# A helical minibinder against a YolD-like family protein

A phenylalanine in a loop is the most distinctive residue of this site on the target, a YolD-like family protein. The site also takes in the target's hydrophobic C-terminus and a helix of mixed charged and aliphatic residues.

Target sequence: MLKDRGNKKWTGLMLTEHRKALRKIWEHRNDIDKPVLDEQQLERLDILIKEAIRDQFKVKMVYYDQRRLYELEGKVSIKGSSLYLDNKSLDKDNIIDLVLI

Starting binder, 92 residues: QSDEERVMEIFRKMEPDLERLLDEQPDISQERLIKAINEMSESRFSEAGLESEEADRLFFKYAAEFRRRIIRRWRRRRRRRRRRRRRRRRRQ

Folding the sequences together gives this model.
């Protein structure tokens, strides 16, 4: 779990150690419990999502759905009160990691 | 030198490198430019050895502002090239 390592050197979504932990989970992506993000990680996701929408960046994200992780790529938008990746409606609480591309 | 000054120095030194990239690759895509900015900034931040939570927060903040500044510059350059291409077509 990302949280088990986060207290010492896990301070942001951009760091190599965070991405290594997510890659390991993704490679073993049989049914898993949802990764738990701390308050700082959630804040940074929110900032990155807003930046991607504002400046029209593409993103690559790790998304949790039905006990599995998926890697998705596209443009984030808001239509009404709903968050989308291209044409896919998203639950913001299921976004585990996000990189601007 | 404070953590903030050290983080600002990373981006100050990146500025001329990104200017050179834009000059050398005028047709660079937005996606490739963002990737170059992120990879360069993350690599230099890692090499600086800053490990405090404050340094991490500052890096994140300044990276976002730097990306915004460079992308706005790239967009202006792209618009100027499109106008030049349109004028050449009209004259022919």
């Amino acid at each position: 779990m990302l949280k088990d390592r986060g207290n010492k050197k896990w301070t942001g979504l951009m760091l190599t150690e965070h991405r290594k932990a997510l890659r390991k989970i993704w490679e073993h992506r049989n049914d898993i419990d949802k990764p738990v993000l701390d308050e700082q990680q959630l804040e940074r996701l929110d900032i990155l999502i807003k930046e991607a929408i504002r400046d029209q960046f593409k993103v690559k994200m790790v998304y949790y759905d039905q006990r599995r992780l998926y890697e998705l790529e596209g443009k984030v938008s808001i239509k009404g009160s709903s968050l989308y990746l291209d044409n896919k409606s998203l639950d913001k609480d299921n976004i585990i990691d996000l990189v601007l591309i | 030198q404070s953590d903030e000054e050290r983080v600002m120095e990373i981006f100050r030194k990146m500025e001329p490198d990104l200017e050179r990239l834009l000059d050398e690759q005028p047709d660079i895509s937005q996606e490739r430019l963002i990737k170059a900015i992120n990879e360069m900034s993350e690599s230099r931040f890692s090499e600086a050895g800053l490990e405090s939570e404050e340094a991490d927060r500052l890096f994140f903040k300044y990276a976002a502002e730097f990306r915004r500044r460079i992308i706005r510059r790239w967009r202006r350059r792209r618009r100027r090239r499109r106008r030049r291409r349109r004028r050449r077509r009209r004259r022919q």

At the start, binder helix 2 lay against target Phe57, Leu100 and Ile101, while binder helix 3 ran along the target helix from Arg44 to Asp55. All structures were computer models, and effects on binding were predicted from their interfaces rather than measured. Mutations were always in the binder, and each mutant was built on the running best and compared with it.

## The target's C-terminus, loop and helix

Asparagine 38 to glutamine was predicted to be very damaging. This helix 2 asparagine had only grazed target Leu100, yet the mutant could not be placed reliably on the target. The position may have had little room for an extra methylene group.

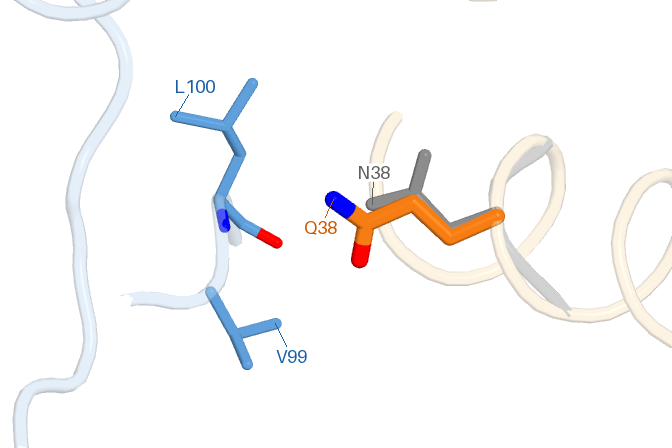
Asparagine 38 to glutamine, overlaid on the earlier pose near target Val99 and Leu100, with the old side chain gray, the new one orange and target residues blue. Throughout, dashed lines are the polar contacts of just the one model drawn; the text goes by what most predictions agree on, which may be fewer bonds.

Arginine 12 to aspartate, glutamine 30 to lysine and isoleucine 71 to phenylalanine were together predicted to boost binding greatly, and this mutant became the running best. Lys30 still rested on target Phe57 and added hydrogen bonds to the backbone of target Asp55 and Gln56, whose carbonyls suit a lysine's amino group. Phe71 brought an aromatic ring to the existing contact with target Phe57, while position 12 stayed out of the interface. The binder shifted, separating its Glu31 from target Ile101 and its Arg75 from the target Asp55 backbone. No mutation could be credited alone.

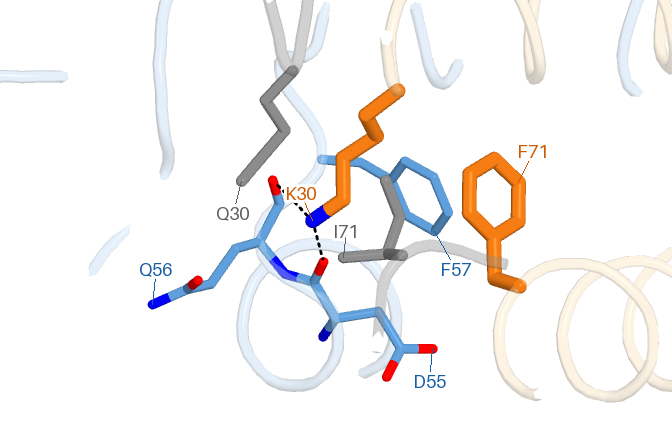
Glutamine 30 to lysine and isoleucine 71 to phenylalanine, with target Asp55, Gln56 and Phe57.

Phenylalanine 60 to aspartate was predicted to diminish binding sharply. The ring on helix 3 had covered target Arg44, Ile47 and Leu48, whereas aspartate reached only the arginine. The binder moved, and its Asp56 lost a salt bridge to target Arg44. A small charged group was probably a poor cover for this hydrophobic patch.

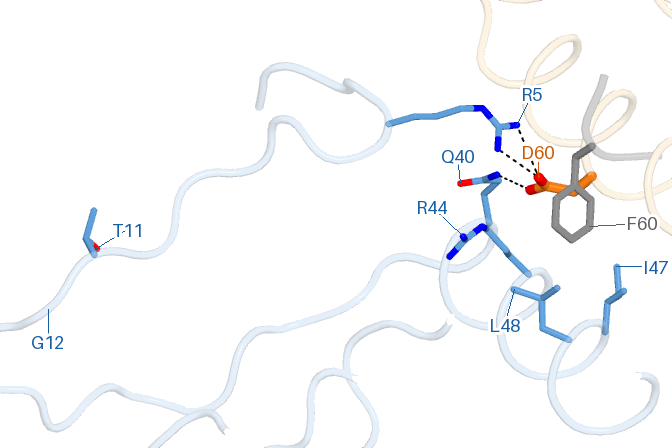
Phenylalanine 60 to aspartate, near target Arg44, Ile47 and Leu48.

## Helix 2 beside target Leu100

Pairing asparagine 38 to glutamine with leucine 50 to tyrosine was predicted to be very harmful. In the running best, Asn38 hydrogen-bonded to the backbone of target Leu100, while Leu50, in a binder loop, had no lasting contact. No trustworthy complex emerged, just as with glutamine 38 alone.

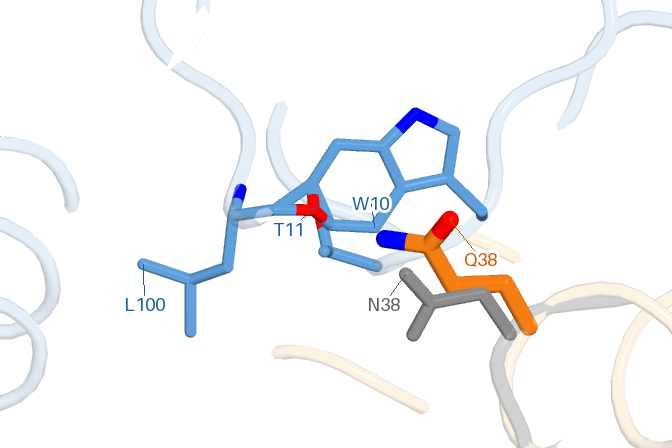
Asparagine 38 to glutamine, overlaid on the earlier pose near target Trp10, Thr11 and Leu100.

Asparagine 38 to leucine, serine 46 to glutamate and arginine 87 to glycine were predicted to be severely damaging, and left the binding mode uncertain. Of the replaced residues, only Asn38 had steadily engaged the target. Leucine is similar in size, but its side chain cannot hydrogen-bond, which may have contributed.

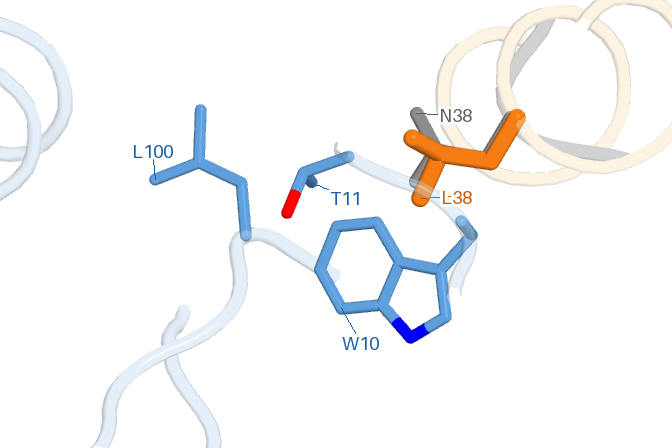
Asparagine 38 to leucine, overlaid on the earlier pose near target Trp10, Thr11 and Leu100.

## Helices 2 and 3 across the site

The mutant with lysine 30 to tyrosine, asparagine 38 to serine and phenylalanine 60 to tyrosine was predicted to diminish binding greatly. It altered the residues bonding to the target's loop and C-terminal backbone, and added a hydroxyl to the ring covering target Ile47 and Leu48. Its placement was unreliable, and the causes could not be separated.

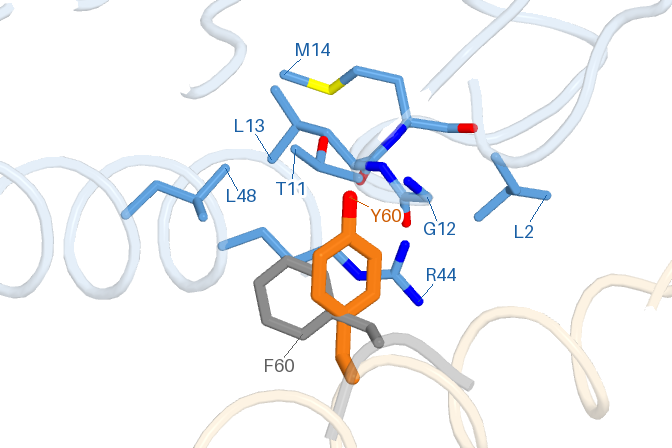
Phenylalanine 60 to tyrosine, overlaid on the earlier pose near target Met14, Arg44 and Leu48.

Serine 46 to lysine, alanine 63 to tyrosine and arginine 68 to tryptophan were predicted to be highly harmful. Binder Arg68 had leaned on target Arg54 despite their like charges, and the other positions had no consistent partner. Although that repulsion was removed, no convincing complex formed, perhaps because the new rings were too bulky.

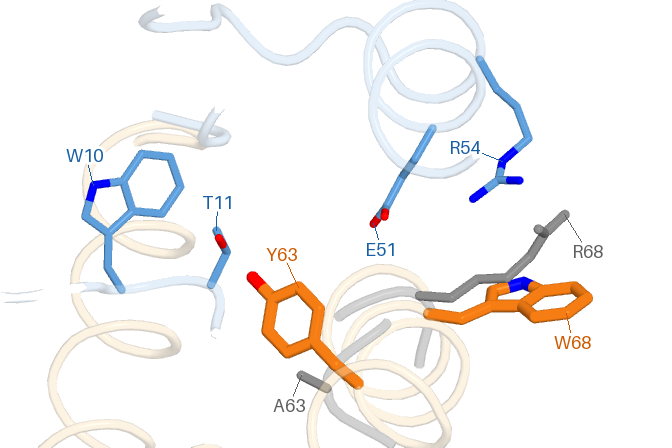
Arginine 68 to tryptophan and alanine 63 to tyrosine, overlaid on the earlier pose near target Trp10, Thr11, Glu51 and Arg54.

Methionine 8 to glutamate with isoleucine 34 to leucine was predicted to be advantageous, and both entered the running best. Position 8, on helix 1, had no steady partner before or after. Leu34 met target Phe57, Leu100 and Ile101 as isoleucine had, though its different branching may have fitted better. Binder Arg75 gained a salt bridge to target Asp55, while Asn38 lost its hydrogen bond, so that bond alone seemed not to explain the sensitivity of position 38.

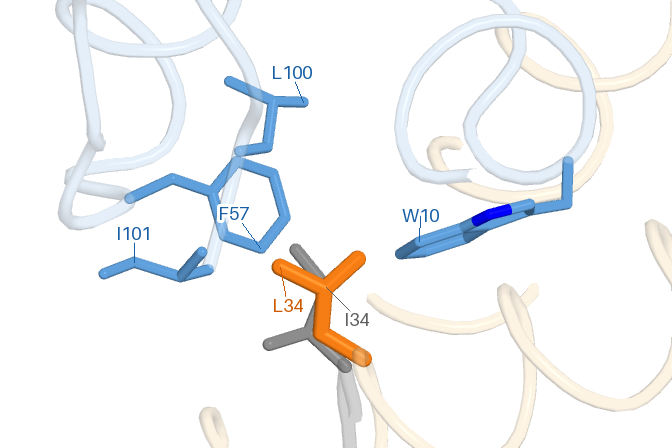
Isoleucine 34 to leucine, with target Trp10, Phe57, Leu100 and Ile101.

Glutamate 42 to aspartate, phenylalanine 60 to alanine and phenylalanine 71 to methionine were predicted to be very damaging, with no dependable pose. Glu42 had no stable contact, so the likelier cause was removing the rings that lay on the target helix and target Phe57.

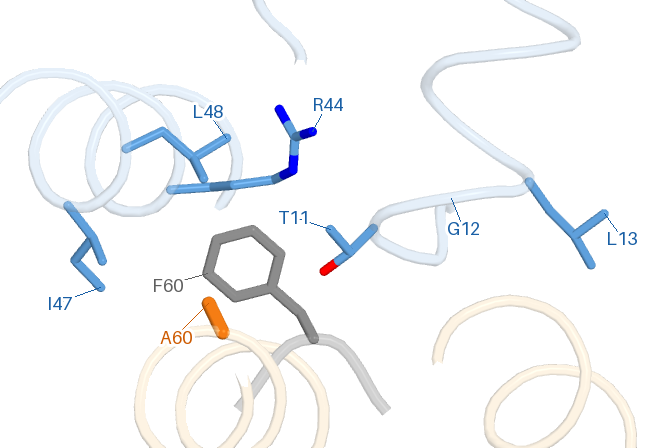
Phenylalanine 60 to alanine, near target Arg44, Ile47 and Leu48.

Combining lysine 30 to leucine, leucine 34 to glutamine and glutamate 42 to methionine was predicted to diminish binding steeply. The pose was unresolved, but leucine could not have supplied lysine's hydrogen bonds to the target loop, and polar glutamine probably suited the hydrophobic surroundings of position 34 poorly.

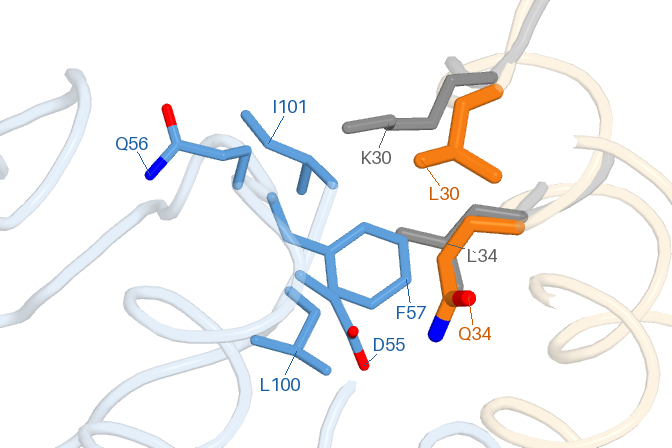
Lysine 30 to leucine and leucine 34 to glutamine, overlaid on the earlier pose near target Asp55, Gln56, Phe57, Leu100 and Ile101.

## Helix 3 along the target helix

Leucine 50 to glutamate, phenylalanine 59 to aspartate and phenylalanine 60 to valine were predicted to be very harmful. Val60 kept the ring's partners, Asp59 newly brushed target Trp10 and Thr11, and position 50 stayed uninvolved. However, the binder shifted, breaking the salt bridges from its Asp56 to target Arg44 and its Arg75 to target Asp55. Valine may have been too small to hold the original arrangement, although the added charges could also have mattered.

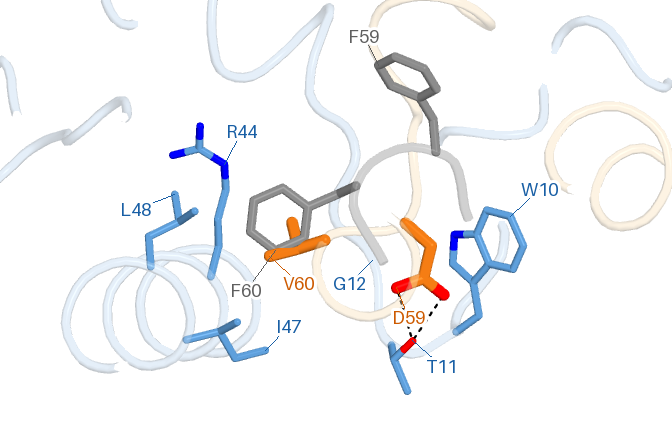
Phenylalanine 60 to valine and phenylalanine 59 to aspartate, with the old binder overlaid on the new pose near target Trp10, Thr11, Arg44, Ile47 and Leu48.

Alanine 64 to valine was predicted to be helpful and was carried forward. Alanine had lightly touched target Glu51, and valine also just reached target Ile47. The pose adjusted, restoring the hydrogen bond from binder Asn38 to the target Leu100 backbone. With such light direct contact, the benefit may have come from better seating of the whole binder.

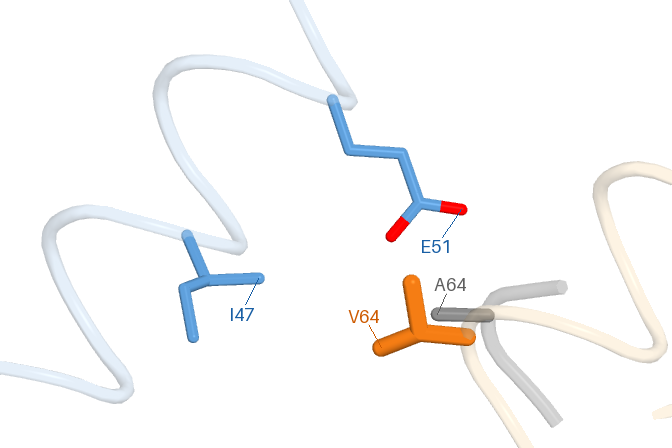
Alanine 64 to valine, with target Ile47 and Glu51.

## The cluster around target Phe57

Leucine 34 to tyrosine, glutamate 51 to phenylalanine and arginine 68 to histidine were predicted to be severely harmful, and gave no credible pose. The binder's Glu51 had lacked a steady contact, and Arg68 had merely sat near target Arg54. A large, polar-tipped ring at the closely packed position 34 was therefore the main suspect.

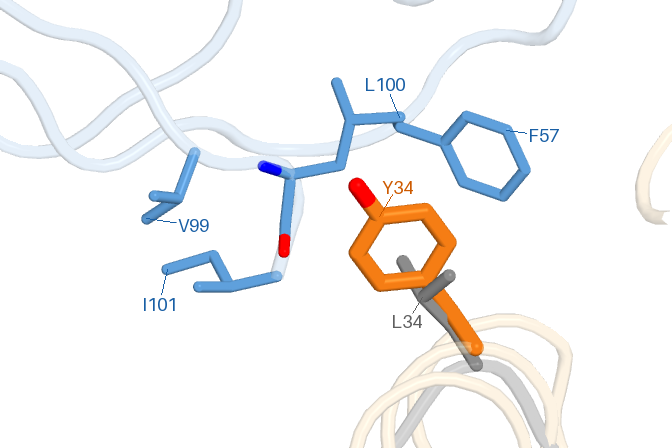
Leucine 34 to tyrosine, overlaid on the earlier pose near target Phe57, Val99, Leu100 and Ile101.

Leucine 34 to isoleucine with valine 64 to lysine was predicted to diminish binding markedly. Ile34 retained the same partners, and Lys64 lay against target Glu51 without forming a salt bridge. The binder moved, and its Asp56 lost the hydrogen bond and salt bridge to target Arg44. Either the altered branching or the long lysine could have displaced it.

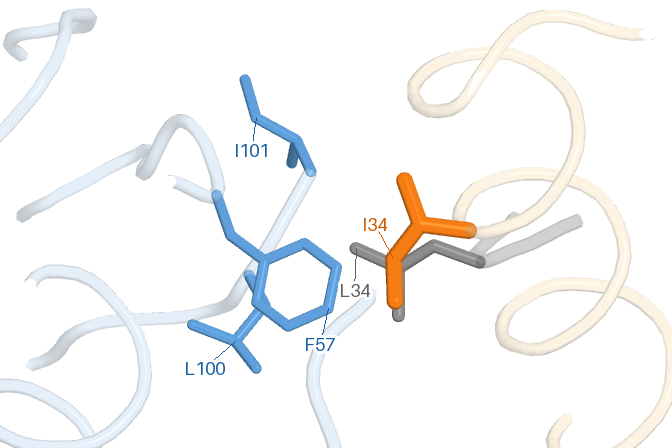
Leucine 34 to isoleucine, with target Phe57, Leu100 and Ile101.

Together, leucine 34 to valine, phenylalanine 60 to aspartate and phenylalanine 71 to tryptophan were predicted to be highly damaging. The complex could not be modelled with confidence. Aspartate 60 had already fared badly alone, so little could be learned about resizing the side chains on target Phe57.

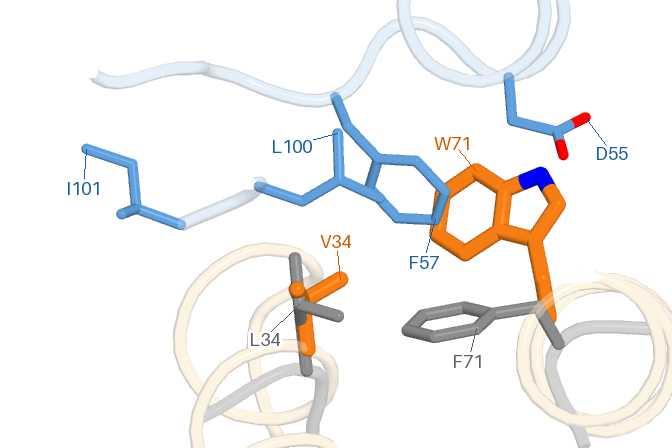
Leucine 34 to valine and phenylalanine 71 to tryptophan, with target Asp55, Phe57, Leu100 and Ile101.

Leucine 34 to phenylalanine, glutamate 53 to aspartate and phenylalanine 60 to histidine were predicted to be very harmful, leaving the pose in doubt. Binder Glu53 had only skimmed target Met14 and Gln40. Crowding at position 34, or a more polar ring over target Ile47 and Leu48, offered likelier explanations.

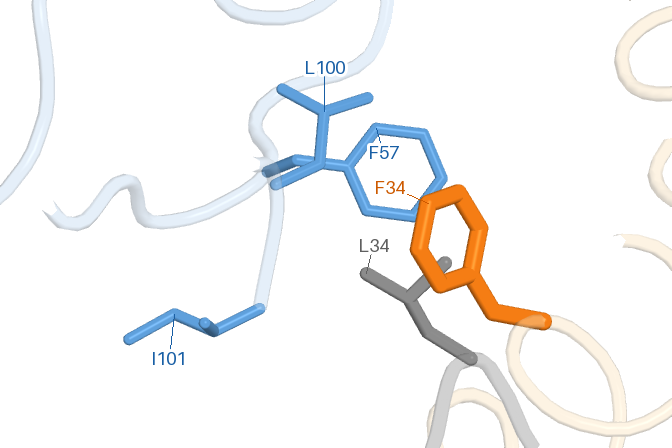
Leucine 34 to phenylalanine, with target Phe57, Leu100 and Ile101.

Leucine 34 to phenylalanine plus phenylalanine 71 to methionine was predicted to diminish binding greatly. Both positions kept their partners, and Met71 also reached target Asp55. Yet the binder shifted, its Asn38 and Arg67 let go of target Leu100, and its Asp56 lost the salt bridge to target Arg44. Local packing was apparently preserved at the expense of contacts elsewhere.

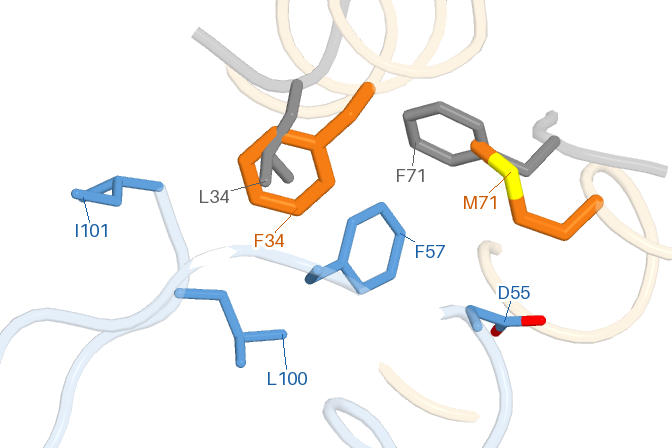
Leucine 34 to phenylalanine and phenylalanine 71 to methionine, with target Asp55, Phe57, Leu100 and Ile101.

## The target loop and the binder's tail

On its own, lysine 30 to glutamine was predicted to be very damaging. Glutamine still lay on target Phe57 and bonded to the target Asp55 backbone, but the bond to target Gln56 disappeared and the pose changed. This reversion isolated the value of lysine, whose reach and charge probably suited the backbone carbonyls there.

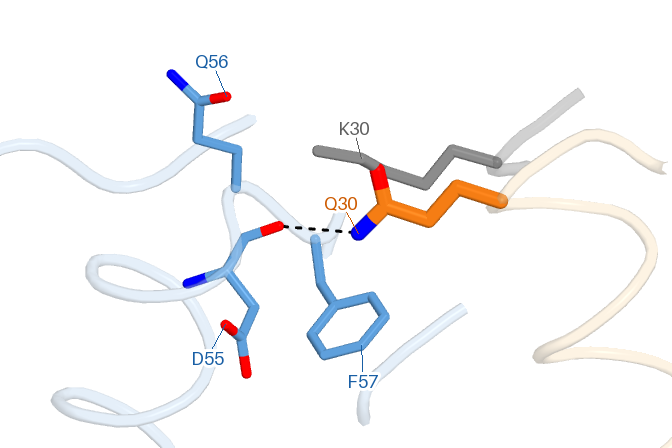
Lysine 30 to glutamine, with target Asp55, Gln56 and Phe57.

Arginine 90 to alanine was predicted to be harmless but brought no clear gain, so the running best stood. Neither side chain engaged the target from this far end of helix 3.

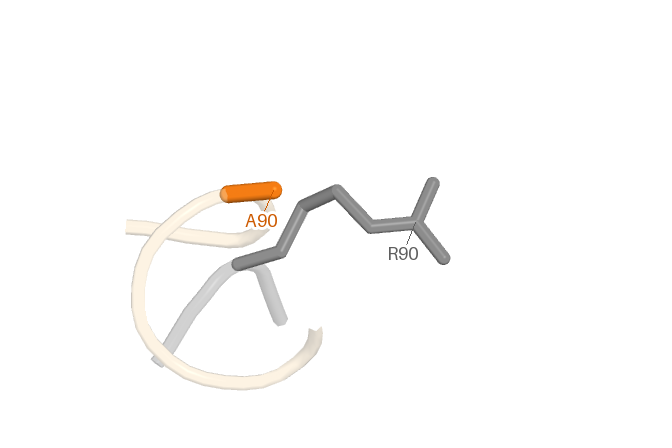
Arginine 90 to alanine, with no target residue near enough to draw.

## The whole interface

The best design overall carried Glu8, Asp12, Lys30, Leu34, Val64 and Phe71, a combination predicted to boost binding greatly over the start, with a confidently modelled interface.

Final sequence: QSDEERVEEIFDKMEPDLERLLDEQPDISKERLLKAINEMSESRFSEAGLESEEADRLFFKYAVEFRRRIFRRWRRRRRRRRRRRRRRRRRQ

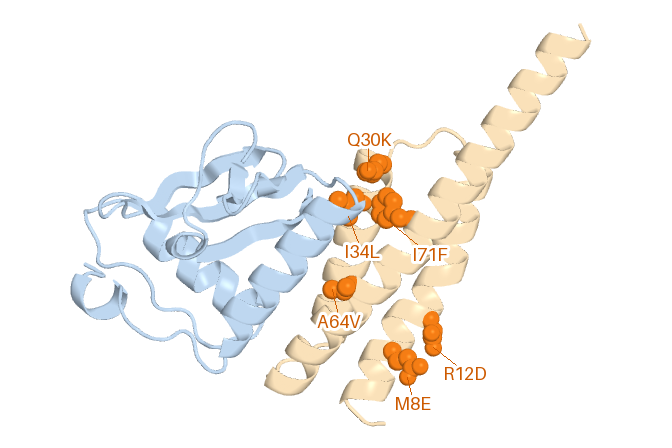
The final complex, with the target pale blue, the binder pale orange and side chains that differ from the start as orange spheres.

Around target Phe57, the predictions favored lysine at binder position 30 to bond with the target backbone, leucine at 34 to pack against the loop and C-terminus, and phenylalanine at 71, although the last two were never tested alone. Beside target Leu100, they favored asparagine at 38.

Along the target helix, they favored phenylalanine at binder position 60 over Ile47 and Leu48, and a compact valine at 64. Binder Asp56 and Arg67, never mutated, supplied salt bridges to target Arg44 and Glu51. The predictions argued against replacing Lys30, Asn38 or Phe60 and, less directly, against aromatic or polar residues at 34 and lysine at 64.